# Fitting a minibinder to the ribonuclease P protein component

The site on the ribonuclease P protein component from Actinomycetaceae posed a mixed chemical problem. Arginines surrounded its hydrophobic side chains and an exposed strand edge, so a partner had to accommodate positive charge, nonpolar surface and backbone hydrogen bonding together. All structures and outcomes described here were computed, and none was tested experimentally.

Target sequence: MLPADHRMRRSVEFVQAMRGARGRTKRLVVSIYTPSTQDVISAGSSADLHPVKVGFVVPKSVGNSVLRHRLSRQLRHILRDRLPQFTAGELVAVRALPAARGVTSQELAADVDEGIRRARNKAERASSSTCGRQQPGALTTNAESGAQRTDEVGVVAEGQGGQP

Starting binder sequence: GKAEAIEMVKALSLDELKEWFEENKDKIKSREDFRTYLIEFFKENGLFDLAFYNIDDDEPDYYVVFNDEKIIELLVEVFYKYYKENQ

Computed backbone of the complex, before any changes:
């Protein structure tokens, strides 16, 4: 059996994670998608779900290339250490905010833990107590309809915009 | 492509935008107001230039960058439509 692959590499995985439960802190936003009952049924059991996939996002505005590489290494190590607390079928995305610039690994880890806790609390309340109110507002569902005009615009998605 | 990048920024920003909208809706009286505040929100939250990483590799898998005025206007159009639909 090959080692589990926890890499979140595809944009669709990030989008799905970001539609999940969110936990916001001063320095970052944690988003956790948890598989539905239908996903578990389709897989046959929770043991047949994919390993958790984890990814993160760093804005260029946190600083120069040295600061961005430092932040990315910090987040990678922090998230790798926390892999055991996630479950199969989950998608986890962490987005740093500009305020994450230059903070210690201990401060950043505390924010990650707080973000995870806040995201889990929101997911638990949404699933257990309010059937008709799992998605407050229609914002997340209707966001897809607003993008149909973008195919003709020159958005630079892979670094060709000249800011490595 | 382009639609994918816009969908990703929409997914990234919706929670923050919803909170920001509630805090600022008394100040937004026109599309021009919305545009001004949205651009400021994107700048303050670093949403115009993003690198995406997996858990193992040192280099990002890809970037999402909005650094062209024409593309920024399309972002404004998309988010303004969304804003109007959710008033």
């Amino acid at each position: 059996m090959l080692p589990a692959d926890h890499r979140m590499r595809r944009s669709v995985e990030f989008v799905q994670a970001m539609r999940g439960a969110r936990g916001r802190t001063k320095r970052l936003v944690v988003s956790i998608y948890t598989p539905s009952t239908q996903d578990v049924i389709s897989a046959g059991s929770s043991a047949d779900l994919h390993p958790v996939k984890v990814g993160f996002v760093v804005p260029k505005s946190v600083g120069n290339s040295v600061l961005r590489h430092r932040l990315s290494r910090q987040l990678r190590h922090i998230l790798r250490d926390r892999l055991p607390q996630f479950t199969a079928g989950e998608l986890v995305a962490v987005r740093a905010l500009p305020a994450a610039r230059g903070v210690t690994s201990q401060e950043l880890a505390a924010d990650v833990d707080e973000g995870i806790r806040r995201a889990r609390n929101k997911a638990e309340r949404a699933s257990s107590s309010t059937c008709g109110r799992q998605q407050p507002g229609a914002l997340t569902t209707n966001a897809e309809s607003g993008a149909q005009r973008t195919d003709e615009v020159g958005v630079v998605a892979e670094g060709q915009g000249g800011q490595p | 492509g382009k639609a994918e990048a816009i969908e990703m920024v929409k997914a990234l920003s919706l929670d923050e935008l919803k909170e920001w909208f509630e805090e600022n809706k008394d100040k937004i009286k026109s599309r021009e107001d919305f545009r001004t505040y949205l651009i400021e929100f994107f700048k303050e939250n670093g949403l115009f230039d993003l690198a995406f990483y997996n858990i193992d590799d040192d280099e990002p898998d890809y970037y999402v960058v909005f650094n062209d005025e024409k593309i920024i206007e399309l972002l404004v159009e998309v988010f303004y439509k969304y804003y109007k639909e959710n008033q």

The 87-residue binder laid its first helix against target F14, V15 and M18, paired its first strand with target F56, V58 and K60, and presented an acidic loop to target R7, R76 and R80. Each trial was compared with the baseline, the best design up to that point, and all edits were made in the binder.

## 1. K2R+G46V

K2, in the first helix, lay against E152, V153 and G154 in the target's C-terminal tail, while loop residue G46 grazed target P59, S61 and P98. With K2R+G46V, predicted affinity decreased sharply and the starting design remained the baseline. No reliable pose emerged. Valine may have restricted a backbone that needed glycine's flexibility, although the edits were not separated.

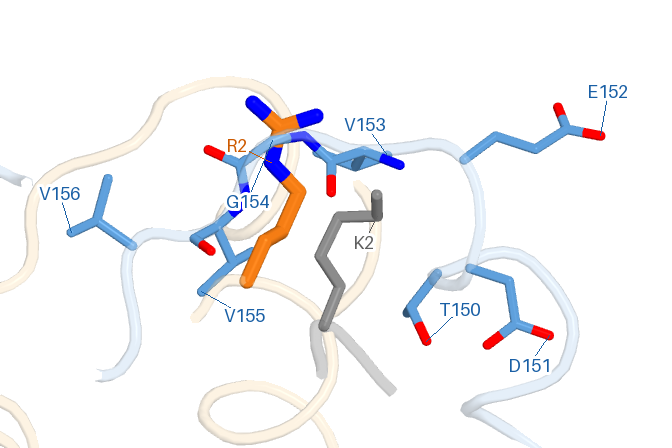
K2R, laid onto the baseline pose near target E152, V153 and G154, with the old side chain gray, the new one orange and target residues blue. These views use one predicted model apiece and draw its polar contacts as dashes; a bond that most other predictions lack is treated as absent in the text.

## 2. E7D+E19M

Both edits fell in the first helix, where E7 formed a salt bridge with target R19 and E19 had no stable partner. Predicted affinity was essentially unchanged, and neither was kept. In a shifted pose, the shorter D7 only brushed target V15 and M19 remained unengaged, suggesting that the bridge was dispensable.

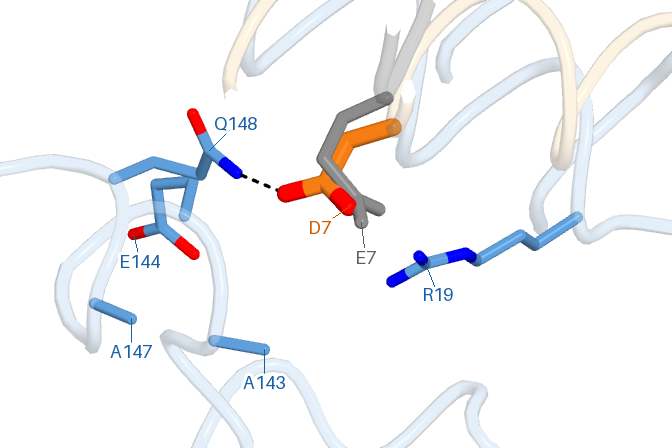
E7D with target R19, A143 and E144.

## 3. D56E+V65I

Loop residue D56 touched target R7 and bridged to R80, but sat near the like-charged target D5. V65, in the second strand, rested on target V156. D56E+V65I left predicted affinity level, and the baseline stood. E56 kept both arginine contacts and escaped D5, while I65 grazed target V155. Either acid apparently suited this basic patch.

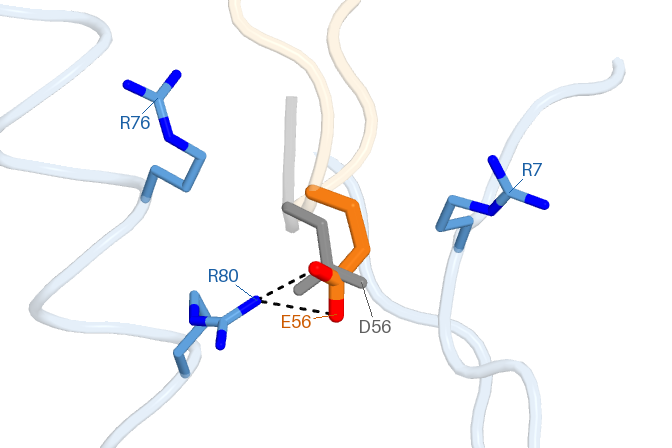
D56E with target R7, R76 and R80.

## 4. M8P+D56E

D56E was next paired with an edit at M8, which packed from the first helix against target S11, F14 and V15. Predicted affinity fell steeply, no dependable pose was found, and the variant was discarded. Since D56E had been tolerated, proline was the likelier cause: it lacks the amide hydrogen needed within a helix.

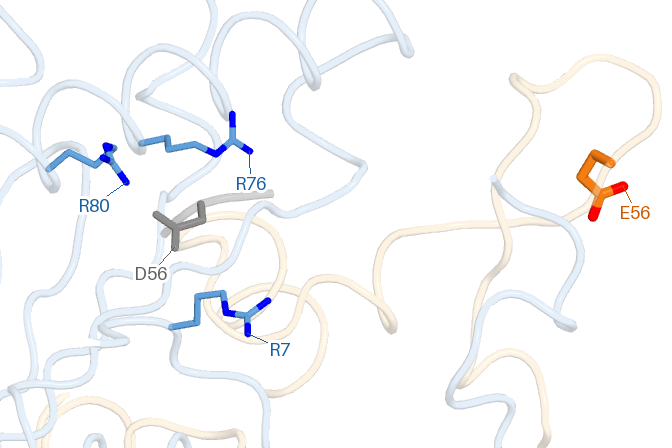
D56E, laid onto the baseline pose beside target R7, R76 and R80.

## 5. L47F+N54K

These edits occupied the loops flanking the first strand, with L47 against target R95 and N54 against target R7 and R9. Predicted affinity decreased, so both were dropped. F47 still met R95, but K54 retained only R7. As the pose moved, binder D57 lost its bridge to R7 and D56 switched from R80 to R7, while binder E16 and E19 reached target R22. A lysine among arginines may have unsettled the loop, though the bulkier F47 could also have contributed.

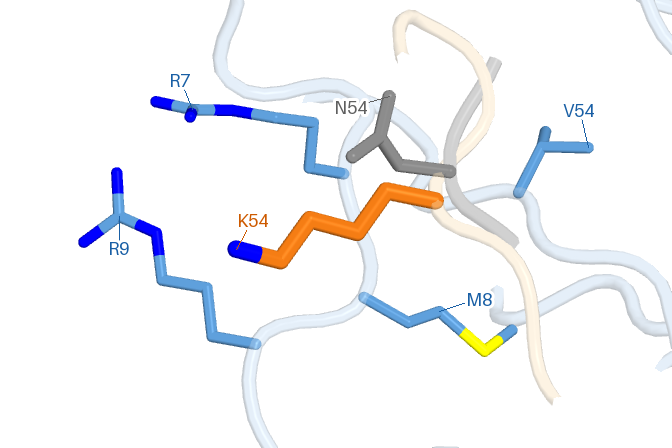
N54K with target R7, M8, R9 and V54.

## 6. K2V+K18Y

Two lysines of the first helix were replaced: K2, against target E152 to G154, and K18, which skimmed target P136 and G137. The baseline was retained, as predicted affinity hardly moved. V2 touched E152 and V153 lightly and Y18 found no lasting partner, implying that these tail contacts contributed little.

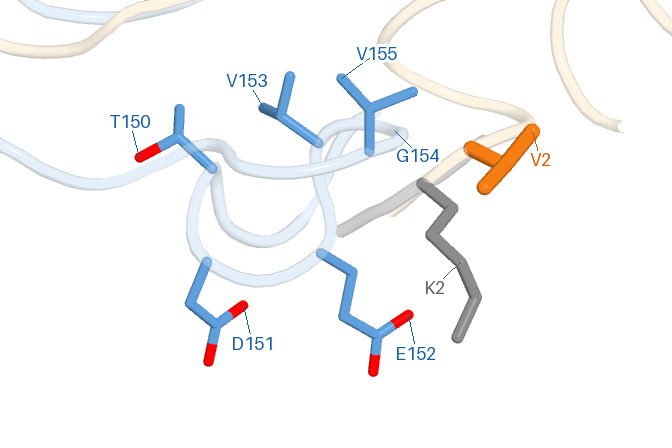
K2V with target E152, V153 and G154.

## 7. K2L+V65A

K2 and V65 both rested on the target's tail, around V153 and at V156 respectively. K2L+V65A made no appreciable difference to predicted affinity and was not adopted. The pose shifted, L2 merely brushed V153, A65 lost contact, and binder E16 reached target R22. Packing on the tail again appeared expendable.

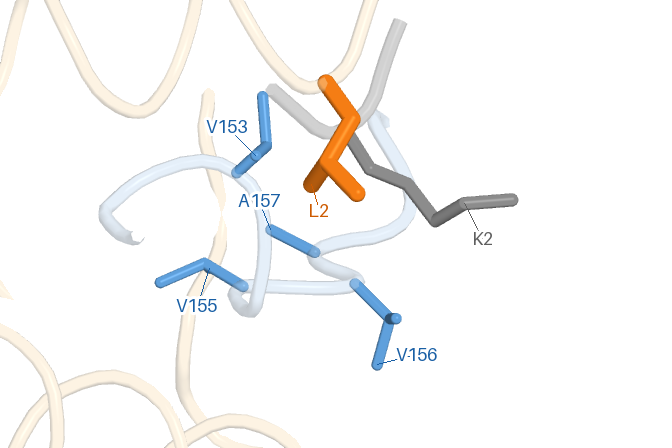
K2L near target V153, V155 and V156, with the old binder laid onto the new pose.

## 8. E4Q+L47V

E4, in the first helix, hydrogen-bonded to target S11, and L47 leaned on target R95. A large decrease in predicted affinity ruled out E4Q+L47V. Q4 preserved the hydrogen bond, but V47 no longer reached R95, and binder E16 lost its bridge to that arginine. New contacts with target M8 and M18 in the altered pose did not compensate. Valine may have been too short to cover the arginine's aliphatic stem, although removing E4's charge could also have mattered.

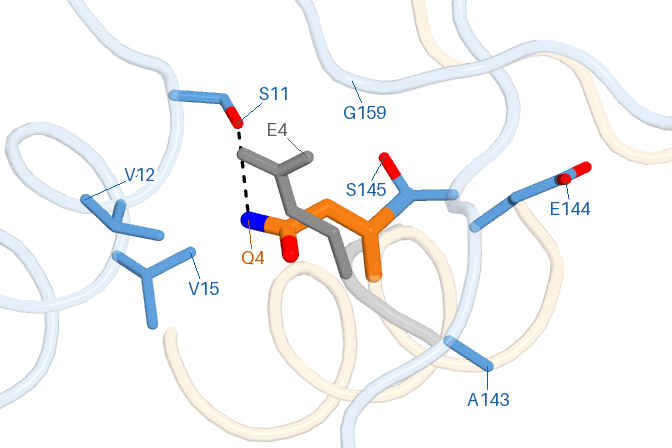
E4Q near target S11, V12 and V15, with the old binder laid onto the new pose.

## 9. A5E+I71V

A5, in the first helix, grazed target V155, and I71, in the third, packed against target V153. Predicted affinity dropped markedly with A5E+I71V, which was set aside. E5 brushed target G161, V71 had no stable contact, and in the shifted pose binder I55 and D56 stopped packing on target R7. These changes did not readily explain so large a loss.

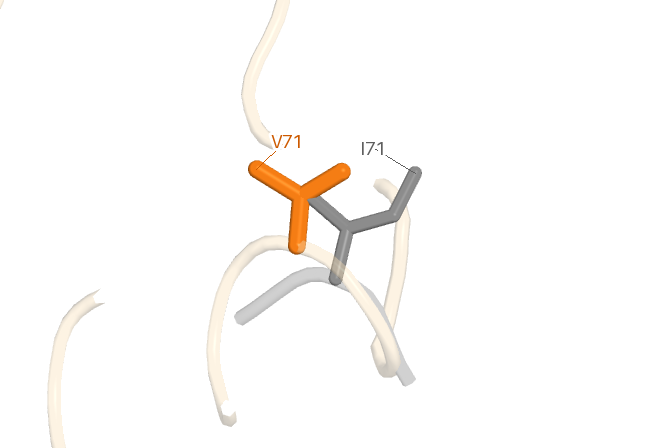
I71V, with the old binder laid onto the new pose and no target residue close enough to draw.

## 10. E7D+G46V

Two earlier edits were combined, at E7, the partner of target R19, and at G46, beside target P59, S61 and P98. Predicted affinity decreased greatly, leaving the baseline in place. Again no credible pose formed. E7D had been tolerated and both G46V variants had lost their pose, which strengthened the inference that this loop could not accept valine there.

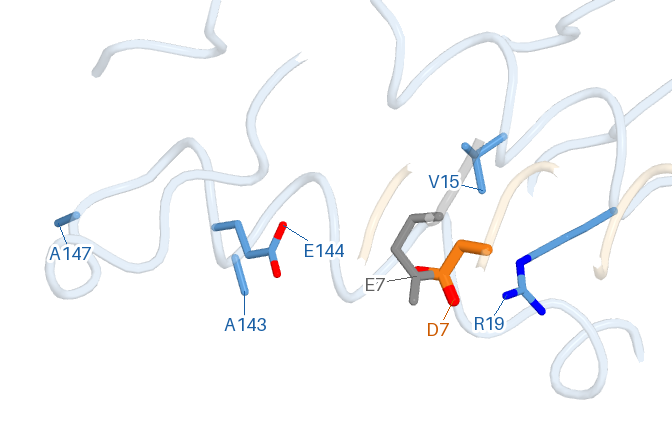
E7D with target V15, R19 and E144.

## 11. K2L+A3K

At the start of the first helix, K2 contacted target E152 to G154 and A3 skimmed target D151. Predicted affinity held steady under K2L+A3K, and neither edit was carried forward. After a shift in pose, L2 was unengaged and K3 just reached target V153, consistent with a permissive helix tip.

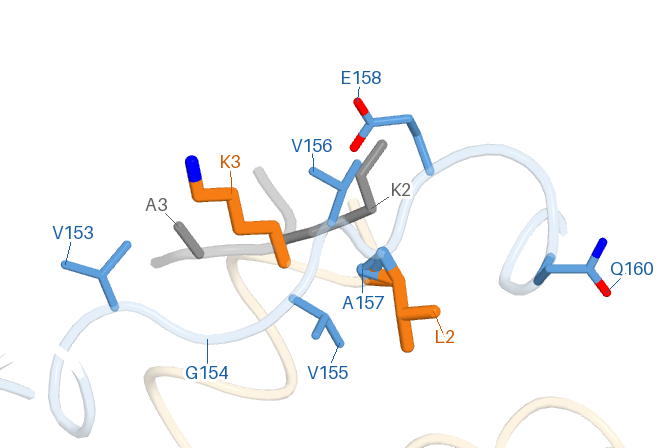
K2L+A3K with target V153, G154, V155 and V156.

## 12. V65F+E77R

V65 lay on target V156, whereas E77, in the third helix, made no persistent contact. The pair had a negligible effect on predicted affinity, so the baseline stayed. Neither new side chain engaged the target, although binder I55 reached target L83 as the pose moved. Having accepted alanine, isoleucine and phenylalanine, position 65 seemed indifferent to size.

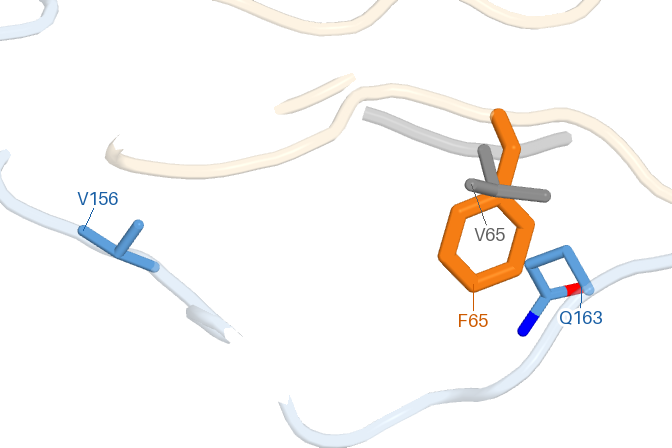
V65F with target V156 and Q163.

## 13. F52M+Y63T

F52, in the first strand, packed against target F14 and V57, and Y63, in the second, touched target G159. Predicted affinity stayed about the same, and the variant was not retained. In the adjusted pose T63 lost contact but M52 kept both partners, suggesting that this patch needed nonpolar bulk but no aromatic ring.

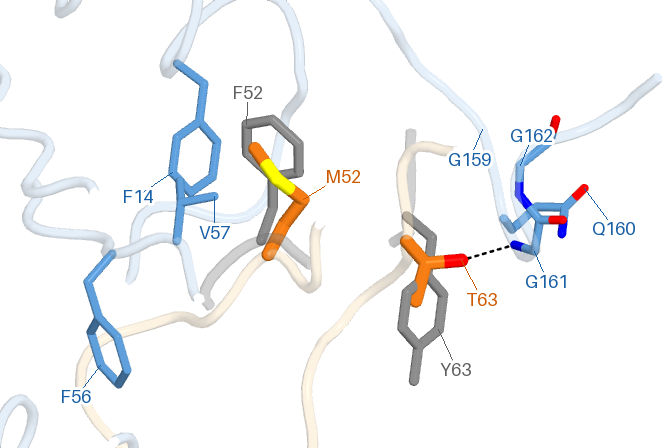
F52M+Y63T with target F14, V57 and G159.

## 14. L12A+Y82E

L12, in the first helix, sat against target M18 and R95, while Y82, in the third, touched target L139. Predicted affinity increased, and L12A+Y82E became the baseline. A12 kept both partners and added a backbone hydrogen bond to R95, binder Y62 gained target F14, and E82 had no steady contact. The smaller alanine may have let the helix settle closer, while glutamate might have complemented a basic target. Neither effect was isolated.

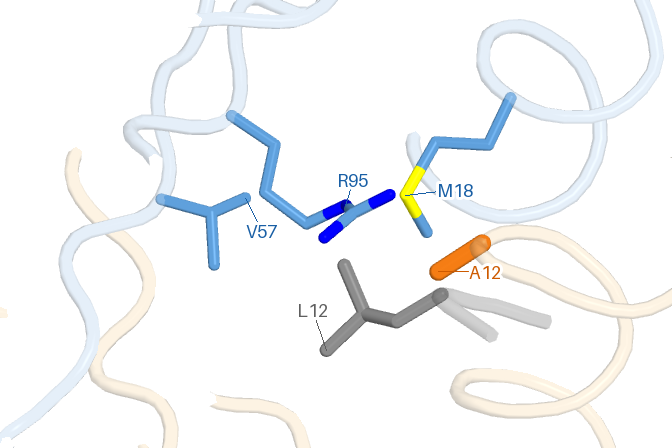
L12A with target M18, V57 and R95.

## 15. M8L+F52M

On the new baseline, M8 packed against target S11, F14 and V15, and F52 against target F14 and V57. M8L+F52M produced an increase in predicted affinity, and both edits were carried forward. L8 now met F14 and M18, and M52 preserved its contacts. The shift cost binder A11 its contact with M18, E16 its bridge to R95 and N54 its contact with R9. Leucine, which favors helices, may have fitted the nonpolar patch better. The earlier neutral result with F52M hinted at this, but a joint effect remained possible.

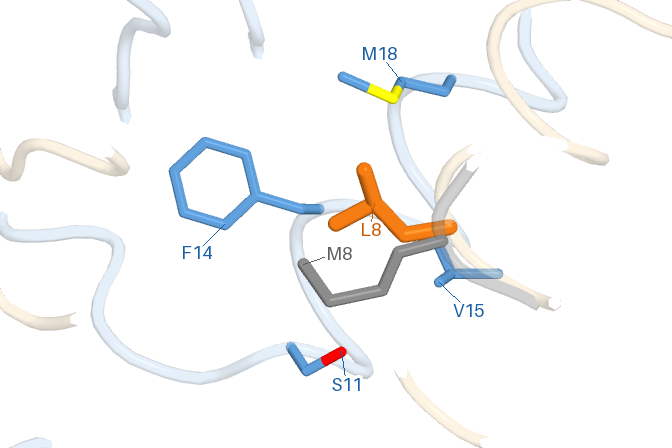
M8L with target S11, F14, V15 and M18.

## 16. A11F+I55T

A11, in the first helix, faced target V15, and loop residue I55 nestled among target H6, R7, V54, L79, R80 and L83. With A11F+I55T, predicted affinity decreased severely and the baseline was kept. No trustworthy pose remained. Phenylalanine may have crowded the helix contact, polar threonine may have underfilled the pocket, or both.

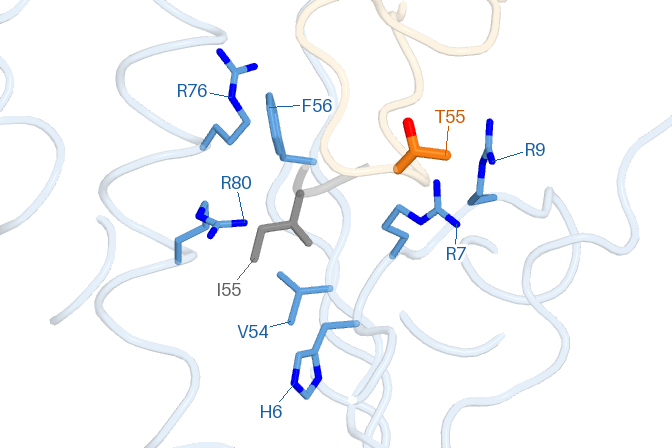
I55T, laid onto the baseline pose among target H6, R7, V54 and R80.

## What the predictions favored

The best design came from trial 15 and carried M8L+L12A+F52M+Y82E. Its predicted affinity was far above that of the start, and its interface was modelled with confidence.

Final binder sequence: GKAEAIELVKAASLDELKEWFEENKDKIKSREDFRTYLIEFFKENGLFDLAMYNIDDDEPDYYVVFNDEKIIELLVEVFYKEYKENQ

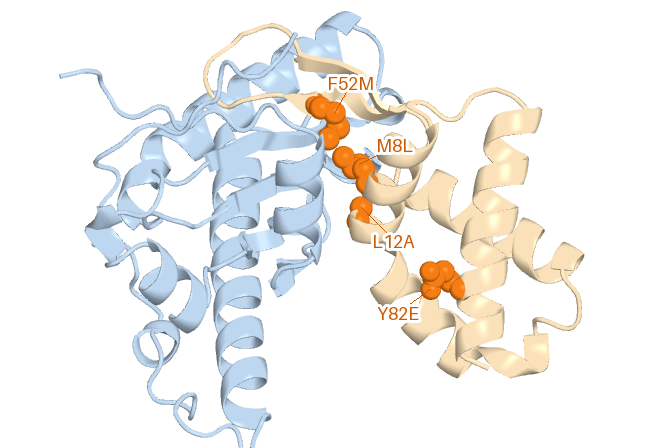
The final complex, with the target pale blue, the binder pale orange and side chains differing from the start as orange spheres.

The predictions favored a compact nonpolar helix face against target F14, V15 and M18, with leucine at binder position 8 and alanine at 11 and 12. Binder D49, A51 and Y53, never edited, supplied the backbone pairing. Methionine or phenylalanine at 52 covered target F14 and V57, L47 lay along target R95, and I55 filled the pocket beside target L79 and L83. Acids at binder 56 to 58 and 61 met target R7, R9, R76 and R80, while binder D15 and E16 paired with target R22 and R24. Binder positions 2 and 65, facing the tail, tolerated varied side chains.

The clearest edits to avoid were proline at 8 and valine at 46. Evidence from unseparated pairs also argued against phenylalanine at 11 with threonine at 55, glutamate at 5 with valine at 71, and replacing L47 alongside either E4Q or a lysine at 54, next to the target's arginines.